Researcher: The target is D,D-heptose 1,7-bisphosphate phosphatase from Alphaproteobacteria.

Target sequence: MKSPRHTERRYSAPVPESPSSQPPRPALFLDRDGVLNEDHGYVSRWEDFRWIPGAREAVAAFNRAGWLVIVVTNQSGVGRGFYTEDAVRVLHARMAEDLATVGAHIDAFYYAPQHPEAPVDAYRHPDPPLRKPNPGMILQALADWPIDRDASLLIGDKPSDLEAALRAGIKGVLFEGGDLRQFLADEALLPT

Starting nanobody, numbered sequentially: QVQLQESGGGLVQAGGSLRLSCTTSGFTSGTYKMSWFRQAPGEEREFVGAISSISTSGDYADSVKGRFTISRDNAKNTFYLQMNSLKTEDTAVYYCARLETDDFDDSPMVWGQGTQVTVSS

In silico complex, binder last:
């Protein structure tokens, strides 16, 4: 297995090559913990994972409207030594499998495993470019996919999510709990 | 006030077993994660494994999967690292660490003092 090039290391599922001739599409960027799943701290296993009410329905609605749906999630539990990157990838694969049972999908998952106080050197960074509030995961998705930035939206549950969106030039909206689909309907953010 | 204390380290022959304990005190109720790390002389600290307050299943480094198991006894506020099929490369100081997950990205980890494990051939 080749080591990463000395450019930036990626923490994402493999991304299919996108045809450069396709028109840009709006993207829904989603935080994971506290937006898609209940956040009880460092969620890493499917048996501990519970969808936020309305989360799968919200993803499906944006799928049907032709939006890209992209997860951007801080996963400092890897860097802080509570689970592995493989655990993150396995959980994301299980999320994708479960969404498929309701005809929904996520186009890409991006995660940021580093933390300034990581006990292990490989994950320690004083200001990780990928870790929100830095916009690195969003910027990587913008580079990987033909995304219409101005038509795109980020839903997060923390101020750091909104700051990452702002730095990336994306509209950010704070989700304060409850049913995600109903929240988006109430805010007039569901696509028609 | 918040304290972690490891015990149970010692000398063991390769192929043997050892159980480490991590006794906790001073923590409030809530969700948390507990981790074990190890560090051999001259080497960087290495993740061993972790569990959470809400799961009995753990996540483990590849080097110890199938040989090491973390468990807990909530009545005694104690966490255990059961180490089986020990190898000389498992020789290290072992540390337990804990993080309260209510504000986990802003909360510091709490560390124990460490316990020496030496595996002889």
């Amino acid at each position: 297995m080749k080591s990463p090039r000395h450019t930036e290391r990626r923490y994402s599922a493999p991304v299919p090559e996108s045809p450069s001739s396709q028109p840009p599409r709006p993207a829904l960027f989603l935080d994971r913990d506290g937006v898609l799943n209940e956040d009880h701290g460092y969620v890493s296993r499917w048996e501990d994972f519970r969808w936020i009410p309305g989360a799968r329905e919200a993803v499906a609605a944006f799928n049907r409207a032709g939006w890209l749906v992209i997860v951007v999630t801080n996963q400092s539990g890897v860097g802080r030594g509570f689970y592995t990157e493989d655990a993150v990838r396995v959980l994301h694969a299980r999320m994708a499998e479960d969404l498929a049972t309701v005809g929904a999908h996520i186009d890409a998952f991006y995660y940021a495993p580093q933390h300034p106080e990581a006990p292990v050197d490989a994950y320690r960074h004083p200001d990780p470019p990928l870790r929100k509030p830095n916009p690195g995961m969003i910027l990587q998705a913008l580079a990987d996919w033909p995304i219409d930035r101005d038509a795109s939206l980020l839903i997060g549950d923390k101020p750091s999510d909104l700051e990452a969106a702002l730095r990336a030039g994306i509209k950010g909206v704070l989700f304060e709990g409850g049913d995600l689909r109903q929240f988006l309907a109430d805010e007039a953010l569901l696509p028609t | 006030q918040v304290q972690l204390q490891e015990s149970g380290g010692g000398l063991v022959q390769a192929g043997g077993s050892l159980r480490l304990s991590c006794t906790t005190s001073g923590f409030t109720s809530g969700t948390y994660k507990m981790s074990w790390f190890r560090q051999a002389p001259g080497e960087e600290r290495e993740f061993v494994g972790a569990i959470s307050s809400i799961s009995t299943s753990g996540d483990y480094a590849d080097s110890v999967k199938g040989r090491f198991t973390i468990s807990r006894d909530n009545a005694k506020n104690t966490f255990y690292l059961q180490m089986n099929s020990l190898k000389t490369e498992d020789t290290a100081v072992y540390y337990c660490a804990r993080l309260e997950t209510d504000d986990f990205d802003d909360s510091p980890m709490v560390w124990g003092q460490g316990t020496q494990v030496t595996v002889s051939s």

Modeller: All structures and outcomes here are computed predictions, untested by experiment.

Researcher: What does A50Y do? The binder's Ala50, in CDR2, rests against target Phe82.

Modeller: It is predicted to weaken binding, so the starting sequence remains the working design. No reliable pose emerges, perhaps because a ring needs more room than Phe82 leaves.

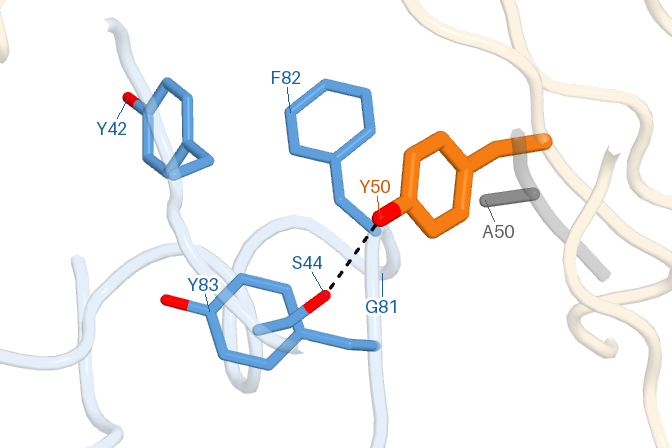
A50Y, with the old side chain gray, the new one orange, and target residues including Gly81, Phe82 and Tyr83 blue. Only one of the repeated predictions is pictured each time, with dashes for its possible hydrogen bonds; the discussion ignores those that don't recur across predictions.

Researcher: What about K33F, S35M and P108T? In CDR1, Lys33 and Ser35 hydrogen-bond to the backbones of target Tyr42 and Gly81, respectively, and both touch Phe82. Binder Pro108 grazes target Arg80 and Glu117.

Modeller: This is a far poorer predicted binder and is set aside. Its placement is uncertain. Losing both polar side chains may matter, but no change is isolated.

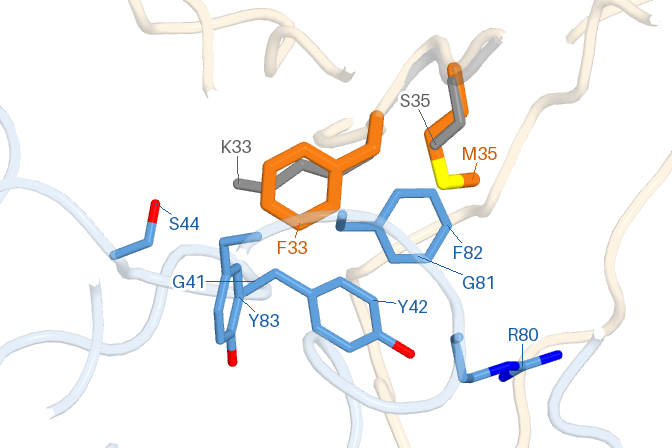
K33F and S35M, laid onto the earlier pose, near target Tyr42, Gly81 and Phe82.

Researcher: And S55R? Ser55 in CDR2 only brushes target Arg45, Glu47 and Asp48.

Modeller: That is expected to reduce affinity, so serine stays. Despite the nearby acids, the design finds no dependable pose, leaving the cause unclear.

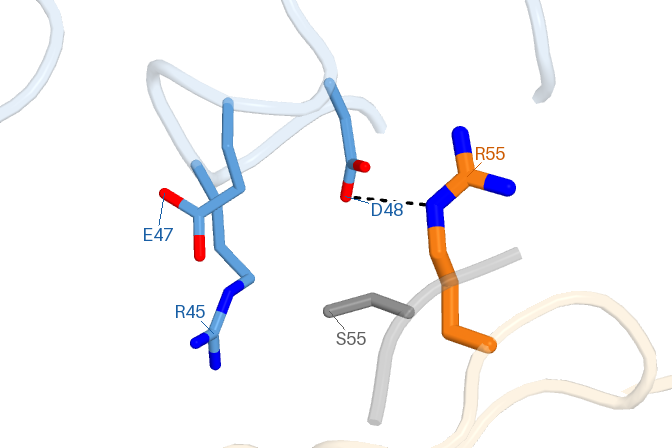
S55R beside target Arg45, Glu47 and Asp48.

Researcher: In CDR3, Phe104 lies against target Gly41 and Tyr42, with backbone hydrogen bonds to Tyr42 and Arg80. How does F104G fare?

Modeller: It is predicted to strengthen binding greatly and becomes the working design. Gly104 itself makes little contact, but binder Asp105 gains a salt bridge and backbone hydrogen bond to target Arg80, while binder Asp106 pairs with target Arg131. Glycine's flexibility probably helps these acids reach the arginines.

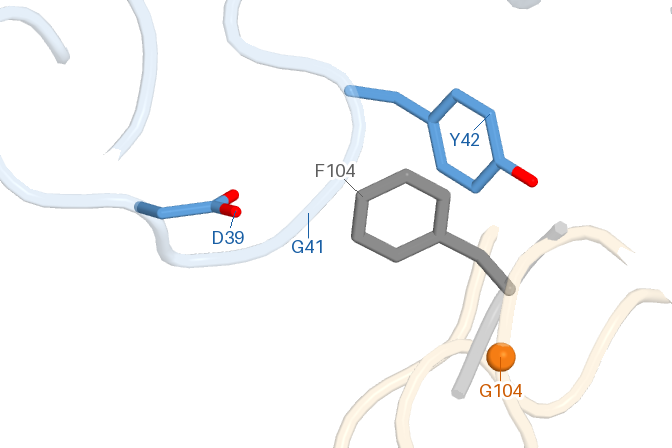
F104G beside target Asp39, Gly41 and Tyr42.

Researcher: What happens with S55K, D59G and T101R? Ser55 skims the target, and Thr101 touches its Tyr42. Binder Asp59 forms a salt bridge with target Arg45, hydrogen-bonds to Ser44 and contacts Tyr83.

Modeller: Expected affinity drops sharply, and none is kept. There is no trustworthy pose. Removing an acid and adding positive charges plausibly suits this arginine-rich surface poorly.

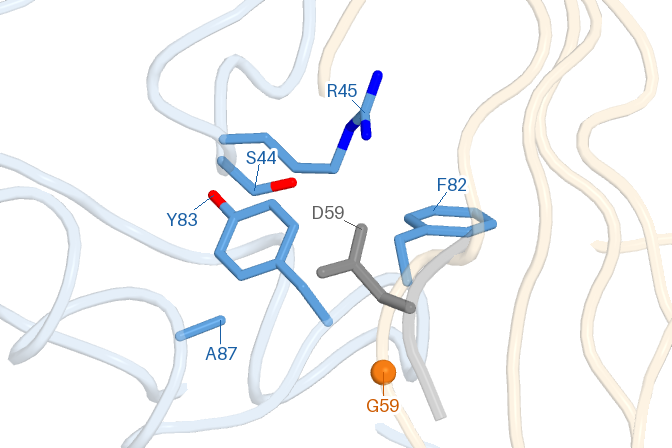
D59G near target Ser44, Arg45 and Tyr83.

Researcher: And K33P, S57T and D106N? Lys33 contacts target Tyr42 and Phe82, Ser57 hydrogen-bonds to target Arg45 and Glu47, and Asp106 pairs with target Arg131.

Modeller: Together they give a better predicted binder, and all carry forward. Pro33 touches target Phe82, Thr57 leans on target Arg45, and Asn106 loses the salt bridge. The binder's own Arg45 gains a hydrogen bond to the backbone of target Pro119, and its Phe37 reaches target Val120. The framework may be settling more favorably.

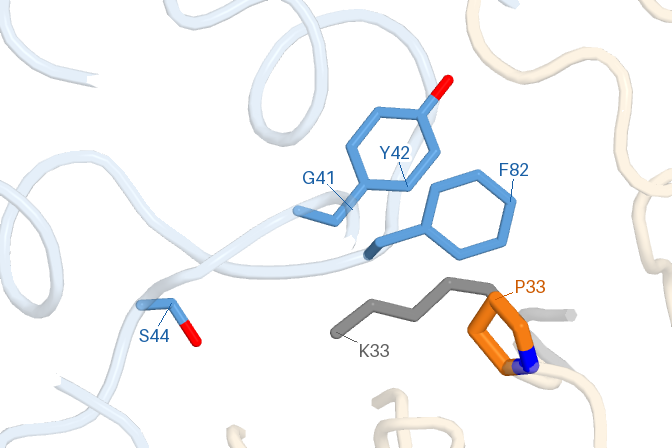
K33P near target Tyr42 and Phe82.

Researcher: What does P33K do alone, replacing the proline against target Phe82?

Modeller: It is predicted to weaken binding greatly, so Pro33 stays. Lysine regains its bond to the backbone of target Tyr42, but the binder loses those to target Pro119 and Thr84. This suggests the long, charged side chain costs more in overall fit than it gains locally.

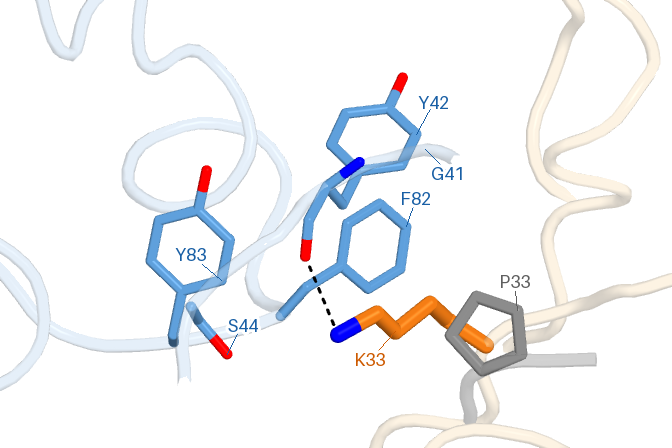
P33K near target Tyr42, Phe82 and Tyr83.

Researcher: Ser107 in CDR3 makes a backbone hydrogen bond to target Arg80. What about S107H?

Modeller: The result is a much poorer predicted binder, and serine is retained. His107 keeps that bond, so the contacts do not explain the loss.

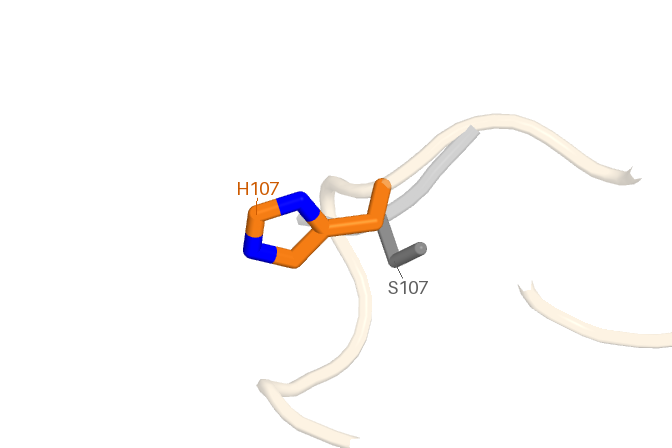
S107H, with no target residue close enough to be drawn.

Researcher: How about P33W, I54M and P108E? Pro33 touches target Phe82, Ile54 rests on target Asp48, and Pro108 grazes target Arg80.

Modeller: They are expected to reduce affinity substantially and are dropped. Trp33 spans target Tyr42, Phe82 and Tyr83, but Met54 and Glu108 make no lasting contact, and the framework bond to target Pro119 disappears. Tryptophan may be too bulky, though either companion change could be responsible.

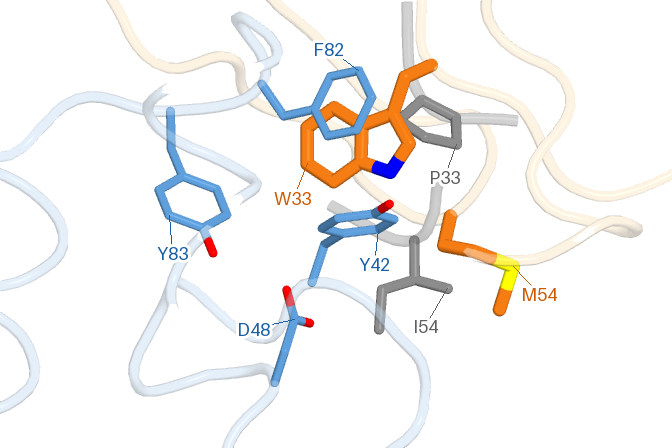
P33W and I54M with target Tyr42, Asp48, Phe82 and Tyr83.

Researcher: And P33F with S53T? Pro33 sits against target Phe82, while Ser53 has no consistent partner.

Modeller: This pair is expected to enhance affinity and joins the working design. Phe33 contacts target Tyr42 and Phe82, while Thr53 remains unengaged. Binder Thr57 gains a hydrogen bond and Asp59 a salt bridge, both with target Arg45. Aromatic packing is a plausible reason, although Thr53 could contribute, and Phe33 does not rescue the earlier design containing S35M and P108T.

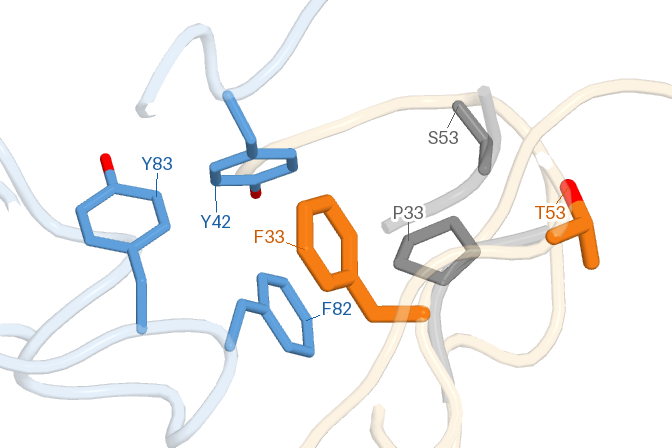
P33F and S53T with target Tyr42, Phe82 and Tyr83.

Researcher: What does A50W do where alanine meets target Phe82?

Modeller: Predicted binding weakens sharply, so Ala50 remains. Trp50 touches Phe82 and hydrogen-bonds to its backbone, but bonds to target Gly81 and Pro119 are lost. Together with the tyrosine result, this suggests large rings here displace the binder.

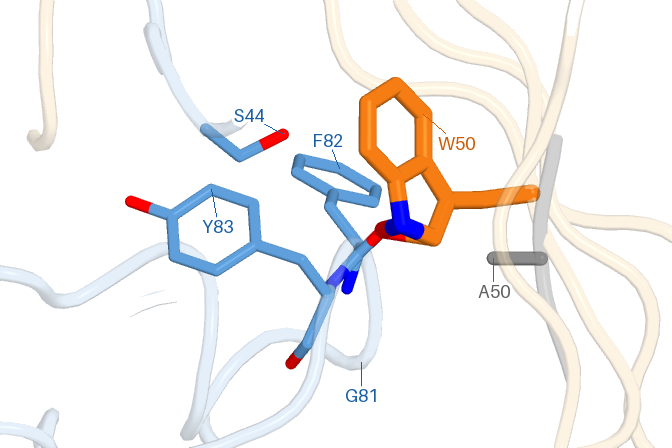
A50W near target Gly81, Phe82 and Tyr83.

Researcher: And F33Y with S107W? Phe33 lies against target Tyr42 and Phe82, and Ser107 has its backbone bond to target Arg80.

Modeller: That makes a far poorer predicted binder, and neither is kept. Tyr33 adds hydrogen bonds to target Ser44 and the Tyr42 backbone, but binder positions 104 and 107 lose theirs to target Arg80. Given the histidine result, bulk at 107 is a likely cause.

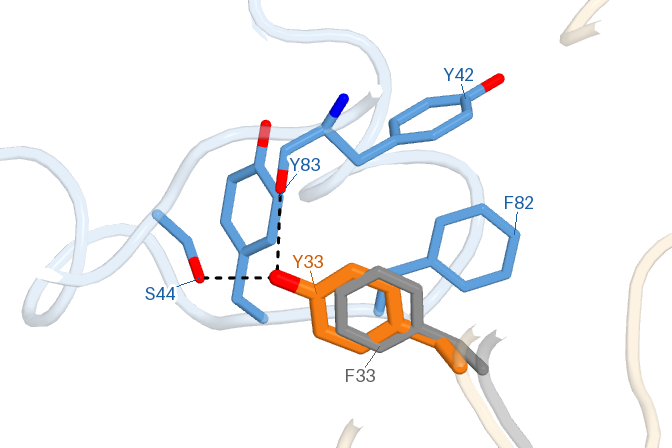
F33Y near target Tyr42, Ser44, Phe82 and Tyr83.

Researcher: What about D105S? Asp105 forms salt bridges with target Arg80 and Arg131, plus hydrogen bonds to Tyr42, Ser76, Arg80 and His115.

Modeller: It is expected to reduce affinity, so aspartate stays. Serine retains only the backbone bonds to target Arg80 and His115, suggesting the carboxylate itself matters.

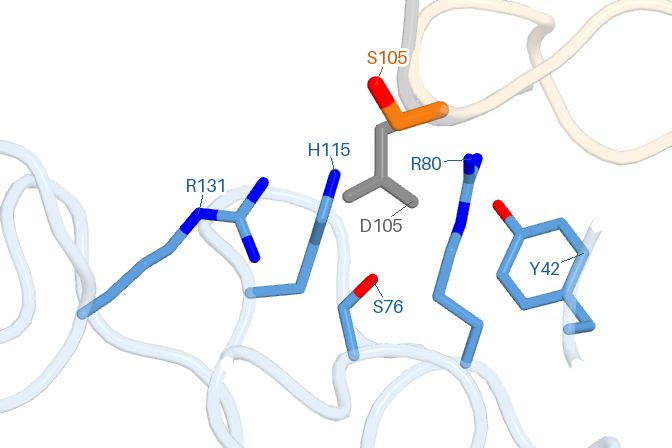
D105S among target Tyr42, Ser76, Arg80, His115 and Arg131.

Researcher: How do I54D, L99D and G104F fare? Ile54 brushes target Asp48, Leu99 contacts target Tyr42 and Phe82, and Gly104 makes a backbone bond to target Arg80.

Modeller: They are predicted to weaken binding greatly, leaving the working design unchanged. Asp54 has no stable contact, Asp99 bonds to target Tyr42 and Arg80, and Phe104 trades the Arg80 bond for contacts with target His40, Gly41 and Tyr42. Burying an acid among rings may be costly, and phenylalanine probably undoes glycine's benefit.

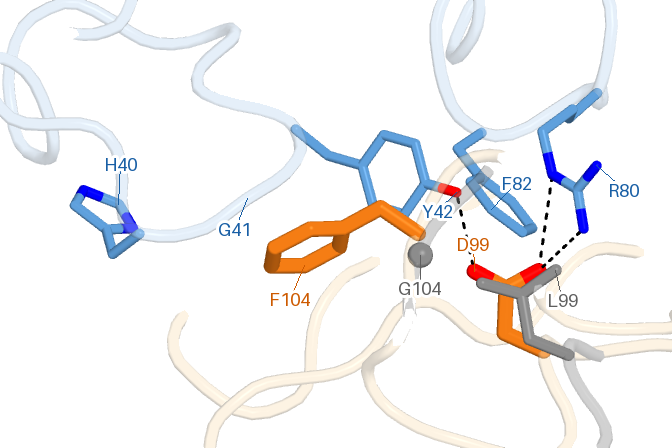
L99D and G104F near target His40, Tyr42, Arg80 and Phe82.

Researcher: And F33P with I54T? Phe33 touches target Tyr42 and Phe82, while Ile54 just reaches target Asp48.

Modeller: This is a poorer predicted binder and is not adopted. Thr54 hydrogen-bonds to target Asp48, but Pro33 keeps only the Phe82 contact. The lost aromatic packing may outweigh the polar gain.

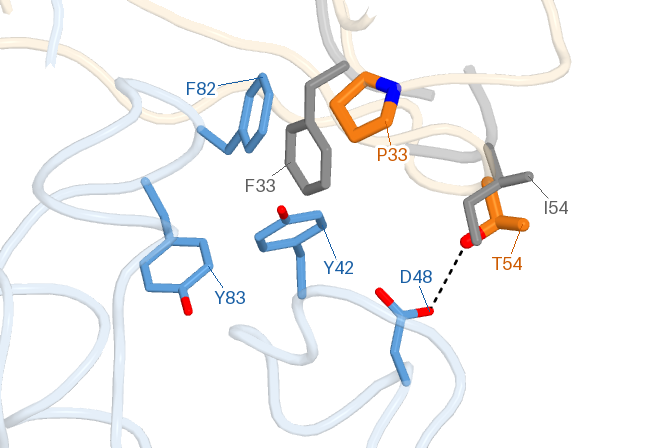
F33P and I54T with target Tyr42, Asp48, Phe82 and Tyr83.

Researcher: Which design ranks highest overall?

Modeller: The one carrying K33F, S53T, S57T, F104G and D106N, a far better predicted binder than the start, with a confidently modelled interface.

Its sequence: QVQLQESGGGLVQAGGSLRLSCTTSGFTSGTYFMSWFRQAPGEEREFVGAISTISTTGDYADSVKGRFTISRDNAKNTFYLQMNSLKTEDTAVYYCARLETDDGDNSPMVWGQGTQVTVSS

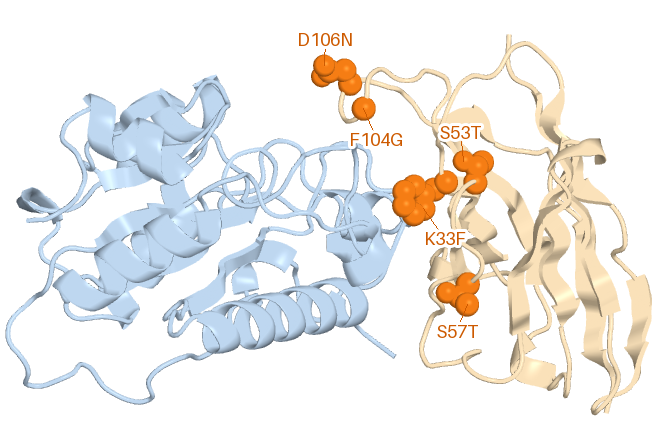
The final complex, with the target pale blue, the binder pale orange, and side chains that differ from the start as orange spheres.

Researcher: What does this target want from a binder?

Modeller: The predictions favor hydrophobic contact with target Tyr42 and Phe82, supplied by binder Phe33 and Leu99, with a small Ala50 alongside. They favor an acid at binder position 105 facing target Arg80 and Arg131, and probably another at 59 facing target Arg45. CDR3 does best with flexible Gly104 and small Ser107. Hydrogen bonds from binder Ser35 and Arg45 to the backbones of target Gly81 and Pro119 also appear worth preserving.

In the binder, they disfavor lysine at 33, arginine at 55, and rings at 50, 104 or 107. Extra contacts at one position often come with losses elsewhere, so each change needs judging across the whole interface.